Scientist: Which surface does the binder cover on the zinc finger SWIM domain-containing protein from Candidatus Nitrososphaera gargensis? The target sequence, possibly one domain of the full protein, is: MRNKRKISSQDLLGMLKRIDRAYGIVELNEKEPVILETDQKEKLYKVRSMKDKDRFYNVDTDIKTCTCPDFNFRFLKCKHIIAAEFASGAAT
The binder is a nanobody, numbered sequentially along the chain, and its starting sequence is: QVQLVESGGGSVQAGGSLRLSCAASGSTSNIHVTGWYRQAPGKQRELVAAINSAGRANYADFVKGRFTISRDNAKNTVYLQMNSLKPEDTAVYYCKANVLYYTGGNYLAAYWGQGTQVTVSS

Colleague: It covers a mixed patch. Target strands supply L44, K46, N58, V59, D60 and T65, the loops add E42, D62, I63, T67 and F75, and a helix offers F71 and N72. So there are acidic spots at D60 and D62, with greasy ground around them. On the binder, K96 forms a salt bridge with both acids, V33 and A50 sit against F75, and W112 hydrogen-bonds to E42. Nothing here has been tested at the bench: the structures and every outcome we discuss are computed.

Scientist: Start with N98→G, in the CDR3 loop. I would like to ask, if you don't mind, whether it is bad news for the binding of the binder.

Colleague: Yes, it's predicted to be very bad news, and the starting design stays the best. N98 hydrogen-bonds to the target's D60 and T65 and rests against D60. With glycine, the model no longer settles on a placement for the binder. The likely reason is that glycine has no side chain with which to make those polar contacts.

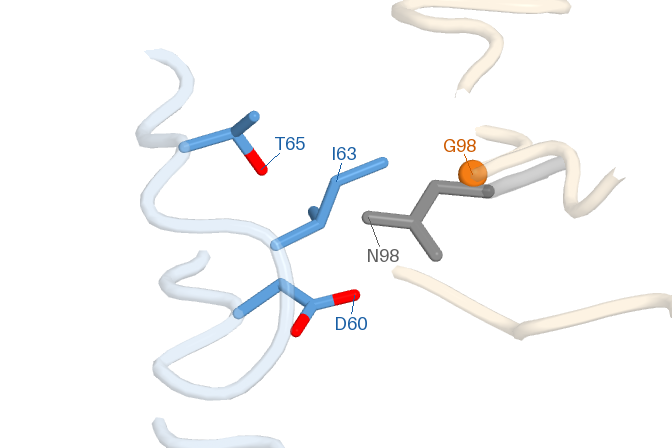
Close-up of N98→G, with the old side chain in gray, the new one in orange and target residues D60, I63 and T65 in blue. The close-ups each come from a single predicted structure, whose polar contacts are dashed; the text follows the consensus of the predictions, so the two can differ.

Scientist: Next is L108→A, also in CDR3. Suppose it were present. Would this binder become a poorer binder of the target?

Colleague: Yes, a much poorer one, according to the predictions, so the substitution is dropped. L108 lies against L44 and N58 of the target. The alanine version gives no trustworthy complex, perhaps because so small a side chain leaves much of that nonpolar contact unfilled.

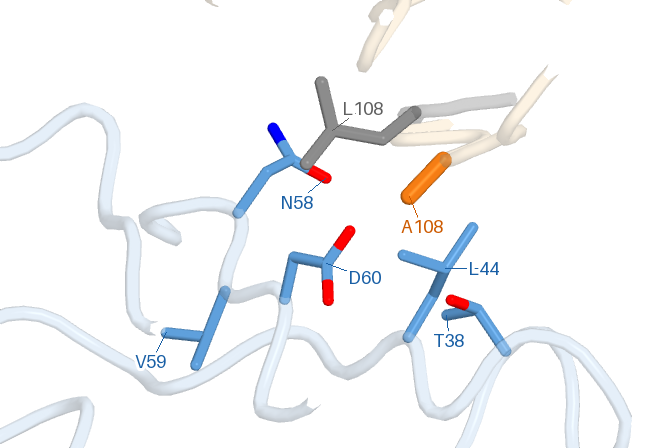
Close-up of L108→A, the variant laid onto the earlier design's pose, with target residues T38, L44, N58, V59 and D60.

Scientist: Is N106→Y an upgrade?

Colleague: No, a large downgrade by prediction, and the best design so far is unchanged. N106, in CDR3, uses its backbone to hydrogen-bond to the target's K46. A tyrosine still has that backbone, so losing the asparagine side chain doesn't by itself explain the result. Tyrosine's bulk may disturb the close approach there, but with no dependable pose for the variant, that remains a guess.

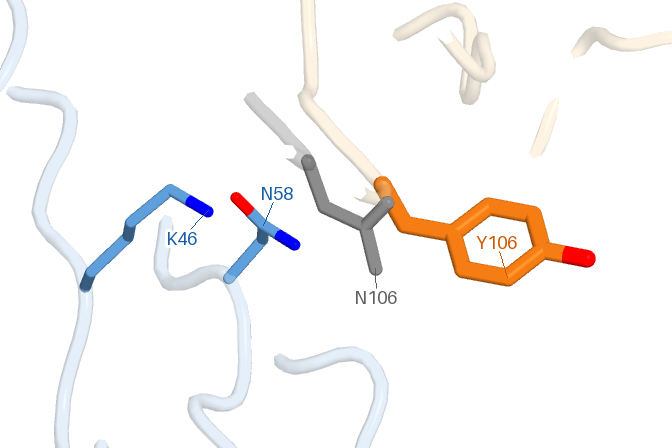
Close-up of N106→Y, with target residues K46 and N58.

Scientist: Does the H32→L variant retain less affinity for the target than the running best?

Colleague: Yes, it is expected to retain far less, so H32 stays. This CDR1 histidine touches T67 and hydrogen-bonds to N72 on the target's helix. Leucine leaves the interface without a clear prediction. It can offer nonpolar contact but no side-chain hydrogen bond, which probably matters beside a polar residue like N72.

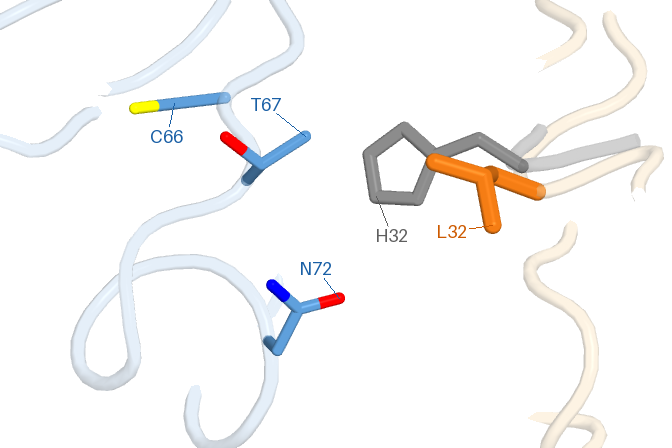
Close-up of H32→L, with target residues C66, T67 and N72.

Scientist: Imagine a version of this binder that differs from the running best only by G105→F. How would its affinity for the target compare?

Colleague: Lower than the reference, in the model's view, though the drop is less severe than the previous ones. It isn't carried forward. G105, in CDR3, makes only slight contact with the target's K46, whereas phenylalanine lies firmly against it. Meanwhile, the binder's L108 loses its contact with L44. The larger ring may gain one contact at the expense of its neighbor's.

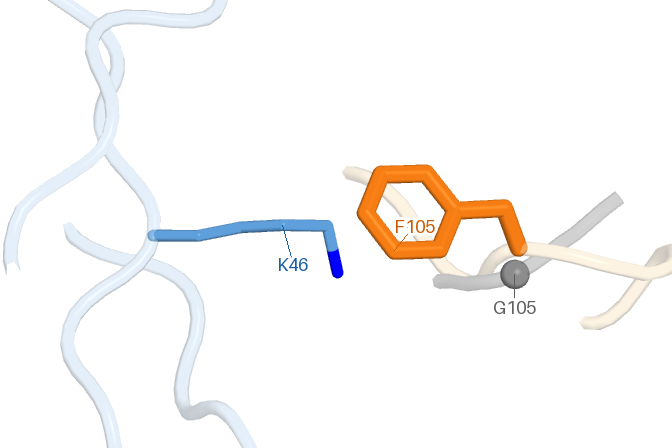
Close-up of G105→F, with target residue K46.

Scientist: Back to position 98, now with N98→Y. Is that bad news for binding?

Colleague: Yes, very bad news as predicted, and N98 remains. Tyrosine can hydrogen-bond, yet the model finds no reliable placement in which it replaces the asparagine's contacts with D60 and T65. Having a polar group is apparently not enough. Size may count too, with glycine offering too little and tyrosine too much.

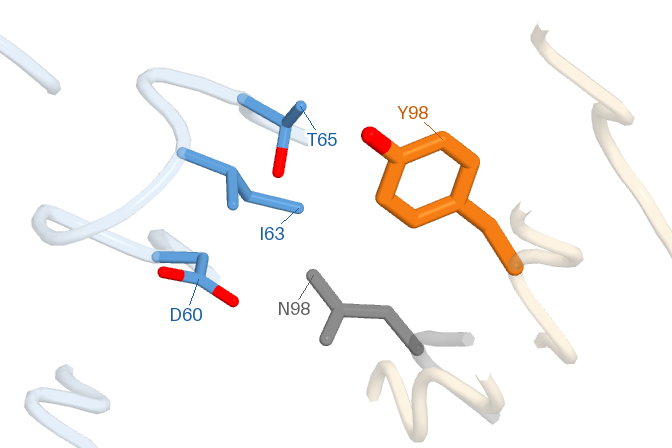
Close-up of N98→Y, with target residues D60, I63 and T65.

Scientist: Suppose L108→M were present. Would this become a poorer binder?

Colleague: No, a better one by prediction, and it becomes the best design so far. L108 touches the target's L44 and N58. M108 keeps N58, gives up L44, and reaches V59 and D60. Elsewhere, H32 trades its bond to N72 for one to the backbone of C66, and R56 no longer rests on F73. Methionine's longer, still nonpolar side chain plausibly suits this spot.

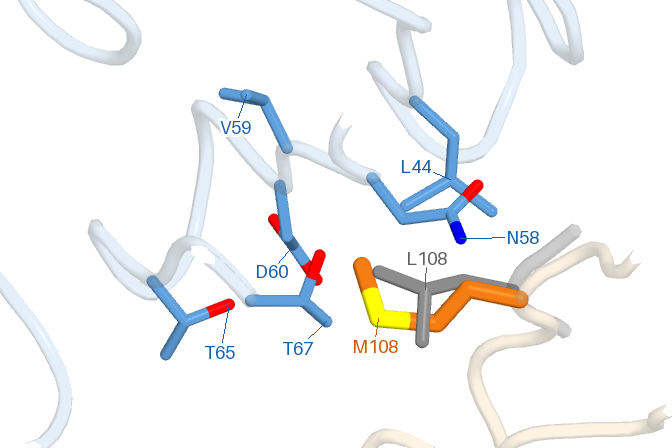
Close-up of L108→M, with target residues L44, N58, V59, D60, T65 and T67.

Scientist: Now four together, S53→G/R56→G/G105→D/M108→L, the last restoring the original leucine. Is the set an upgrade?

Colleague: No, a downgrade, the predictions say, so all four are left out. In CDR2, S53 has no steady target contact before or after. R56 loses its hydrogen bond to the backbone of F73 and most of its contact with F75. In CDR3, position 105 loses a backbone hydrogen bond to K46, and L108 goes back to L44 and N58. N98 also lets go of T65. Fewer polar contacts may explain the drop, but the set doesn't show which substitution is responsible.

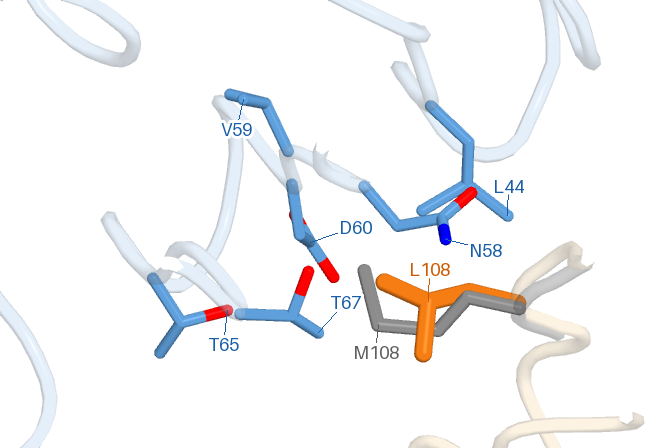
Close-up of M108→L, with target residues L44, N58, V59, D60, T65 and T67.

Scientist: Does the M108→S variant retain less affinity than the running best?

Colleague: Yes, much less is predicted, and M108 stays. Methionine touches N58, V59 and D60 of the target. For serine, the modelled complex is too uncertain to read. Serine is small and polar, so it probably can't fill the space or match the nonpolar surface, much as alanine falls short here.

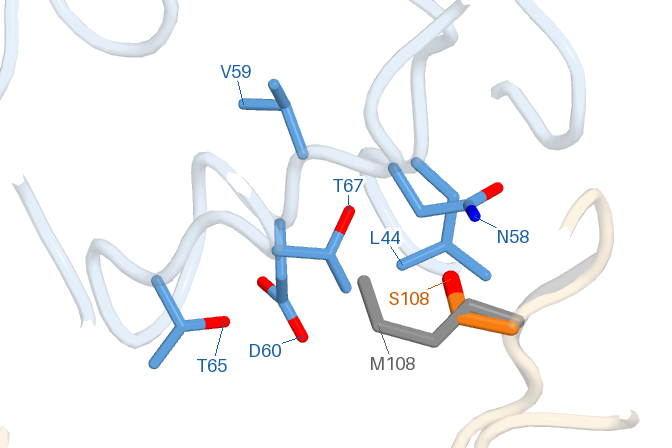
Close-up of M108→S, with target residues L44, N58, V59, D60, T65 and T67.

Scientist: Imagine a version that differs from the running best only by V33→R/T34→S/G35→V/I51→L. How would its affinity compare?

Colleague: Far lower than the reference, by prediction, so none of the four is kept. V33, in CDR1, nestles against T65 and F75 of the target. T34 and G35 graze I63, and I51, in CDR2, grazes F75. With all four changed, the binder has no convincing docked position. Putting a charged arginine where valine meets F75 is a plausible culprit, but nothing here tests it alone.

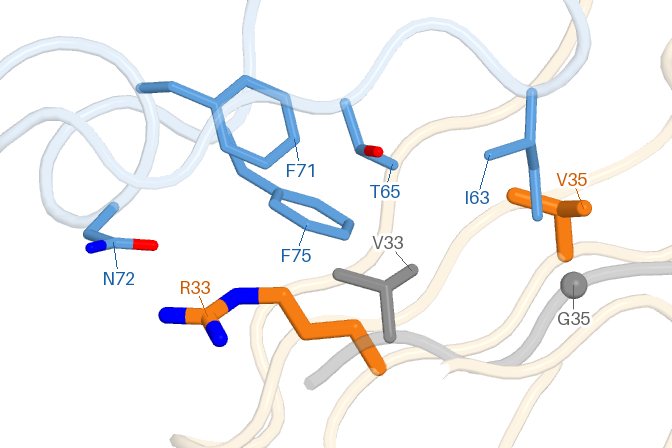
Close-up of V33→R and G35→V, the variant laid onto the earlier design's pose, with target residues I63, T65, F71, N72 and F75.

Scientist: What about N52→G, in CDR2? Is it bad news for the binder?

Colleague: No, it's good news as far as the model can tell, and G52 joins M108 in the best design so far. N52 leans on the target's F75, while glycine just grazes it. In return, H32 touches F71 and hydrogen-bonds to N72, and R56 rests on F73. There are losses too: Y37 drops its bond to the backbone of I63, and N98 drops T65 but keeps D60. Perhaps the smaller residue lets its neighbors settle better, though the contacts don't settle the matter.

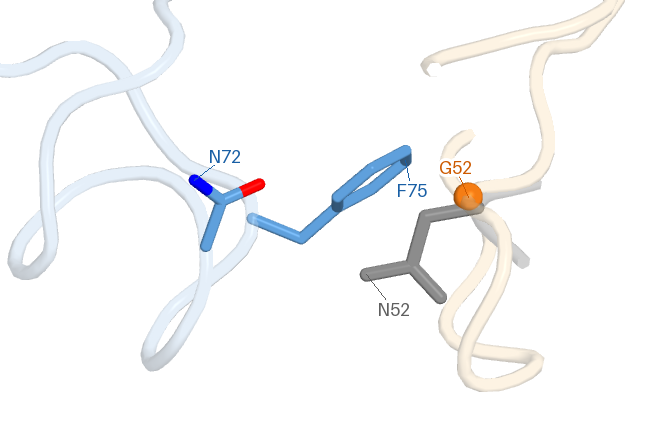
Close-up of N52→G, with target residues N72 and F75.

Scientist: Suppose R56→A/N58→R/M108→Y/A109→M were present together. Would this become a poorer binder?

Colleague: No, a better one is predicted, and all four are carried forward. In CDR2, A56 keeps contact with F75 but loses the arginine's bond to the backbone of F73. R58 still touches F75 and adds hydrogen bonds to the backbones of I63 and K64. In CDR3, Y108 spans L44, N58, V59 and T67 of the target and hydrogen-bonds to T65, while M109 has no steady contact. The new polar and aromatic contacts probably help, but the credit can't be divided from this set alone.

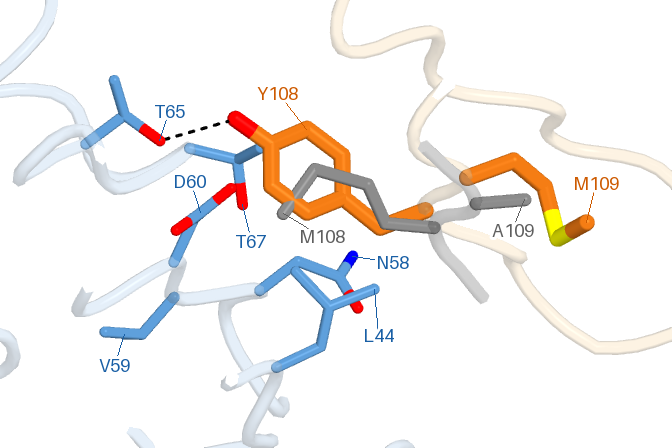
Close-up of M108→Y and A109→M, with target residues L44, N58, V59, D60, T65 and T67.

Scientist: With that background in place, is N98→Y an upgrade?

Colleague: No, a steep downgrade by prediction, and N98 stays. Here the asparagine's one listed contact is its hydrogen bond to D60. Tyrosine again leaves the model without a clear pose, so the changed surroundings don't make room for it. Its bulk remains the likeliest objection.

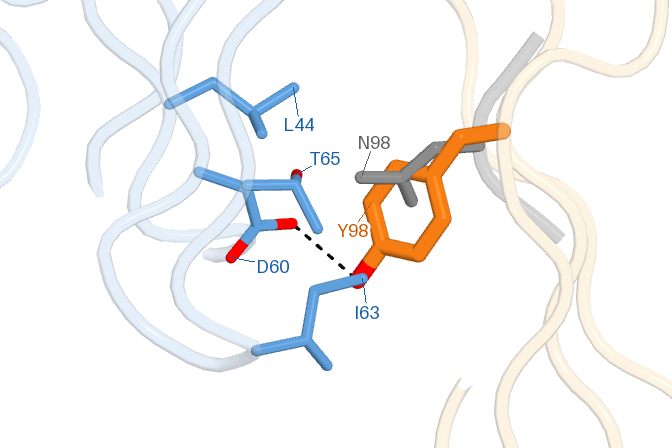
Close-up of N98→Y, with target residues L44, D60, I63 and T65.

Scientist: Does the Y108→L variant retain less affinity than the running best?

Colleague: Yes, it is predicted to retain less, so Y108 stays. Leucine keeps L44 and N58 but loses V59, T67 and the hydrogen bond to T65. H32 gains a bond to the backbone of C66, which evidently doesn't make up the difference. This substitution isolates position 108: tyrosine is favored over leucine, plausibly because it combines a broad aromatic face with a polar group.

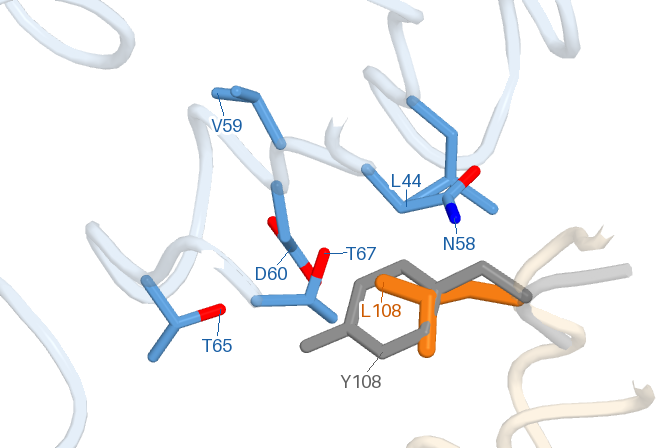
Close-up of Y108→L, with target residues L44, N58, V59, D60, T65 and T67.

Scientist: Imagine a version that differs only by G52→D/N98→K/L100→G/G105→S. How would its affinity compare?

Colleague: Much lower than the reference, on the model's account, and the whole set is rejected. G52 and G105 only graze F75 and K46, but N98 bonds to D60 and L100 lies on T67. No believable interface emerges for the variant. Lysine's positive charge might be expected to suit D60, yet it doesn't rescue this set. Losing N98 and the leucine side chain may both hurt, and their shares can't be separated.

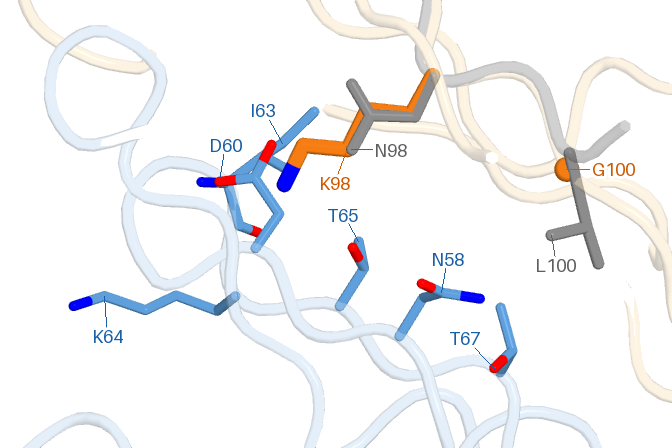
Close-up of N98→K and L100→G, the variant laid onto the earlier design's pose, with target residues N58, D60, I63, K64, T65 and T67.

Scientist: And N98→G in this background: is it bad news?

Colleague: Yes, very bad news by prediction, and the best design so far stands. This time the contacts can be read. G98 has no steady hold on the target, so the bond to D60 is gone. N106 also loses a hydrogen bond to the target's N58, and Y108 loses its bond to T65. H32 gains the backbone of C66, but that looks like small compensation. The missing side chain seems to cost more than its own contact.

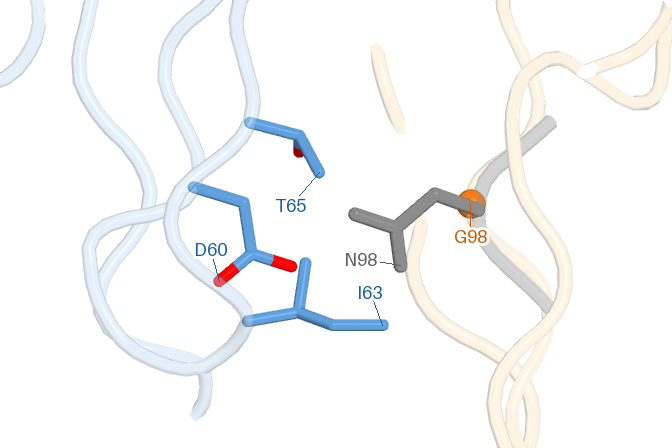
Close-up of N98→G, with target residues D60, I63 and T65.

Scientist: So which design finishes as the overall best?

Colleague: The one carrying N52→G, R56→A, N58→R, L108→Y and A109→M relative to the start. It is predicted to be far better than the starting design, with a confidently modelled interface. Its sequence is: QVQLVESGGGSVQAGGSLRLSCAASGSTSNIHVTGWYRQAPGKQRELVAAIGSAGAARYADFVKGRFTISRDNAKNTVYLQMNSLKPEDTAVYYCKANVLYYTGGNYYMAYWGQGTQVTVSS

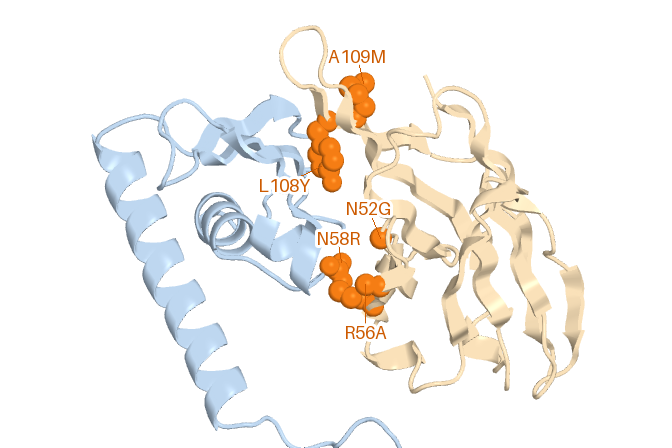
The whole final complex, with the target in pale blue, the binder in pale orange, and the side chains that differ from the start as orange spheres.

Scientist: What does this target want from a binder, then?

Colleague: The predictions favor asparagine at position 98, facing D60. Glycine and tyrosine both fail there in two backgrounds, and lysine fails within a set. Position 108 wants a large side chain that covers L44, N58 and V59. Tyrosine beats leucine directly, methionine also beats leucine, and alanine and serine are too small. Tyrosine and methionine are never compared alone.

At position 32, keep a histidine that can hydrogen-bond around N72 or C66, and avoid leucine. Keep N106, since tyrosine fails there, and keep glycine at 105 rather than phenylalanine. Glycine is also favored over asparagine at 52. R58 looks useful for reaching the backbones of I63 and K64, but it arrives alongside other substitutions, so its share is uncertain. The same doubt applies to A56 and M109.

K96, paired with D60 and D62, is never varied, but its charge suits that acidic spot and is sensible to keep. Around F75, small or nonpolar residues such as V33 fit the picture, and a charge at 33 is a risk, though it is only seen within a failed set. Above all, avoid trading a well-placed polar contact for mere bulk, or a space-filling side chain for a tiny one.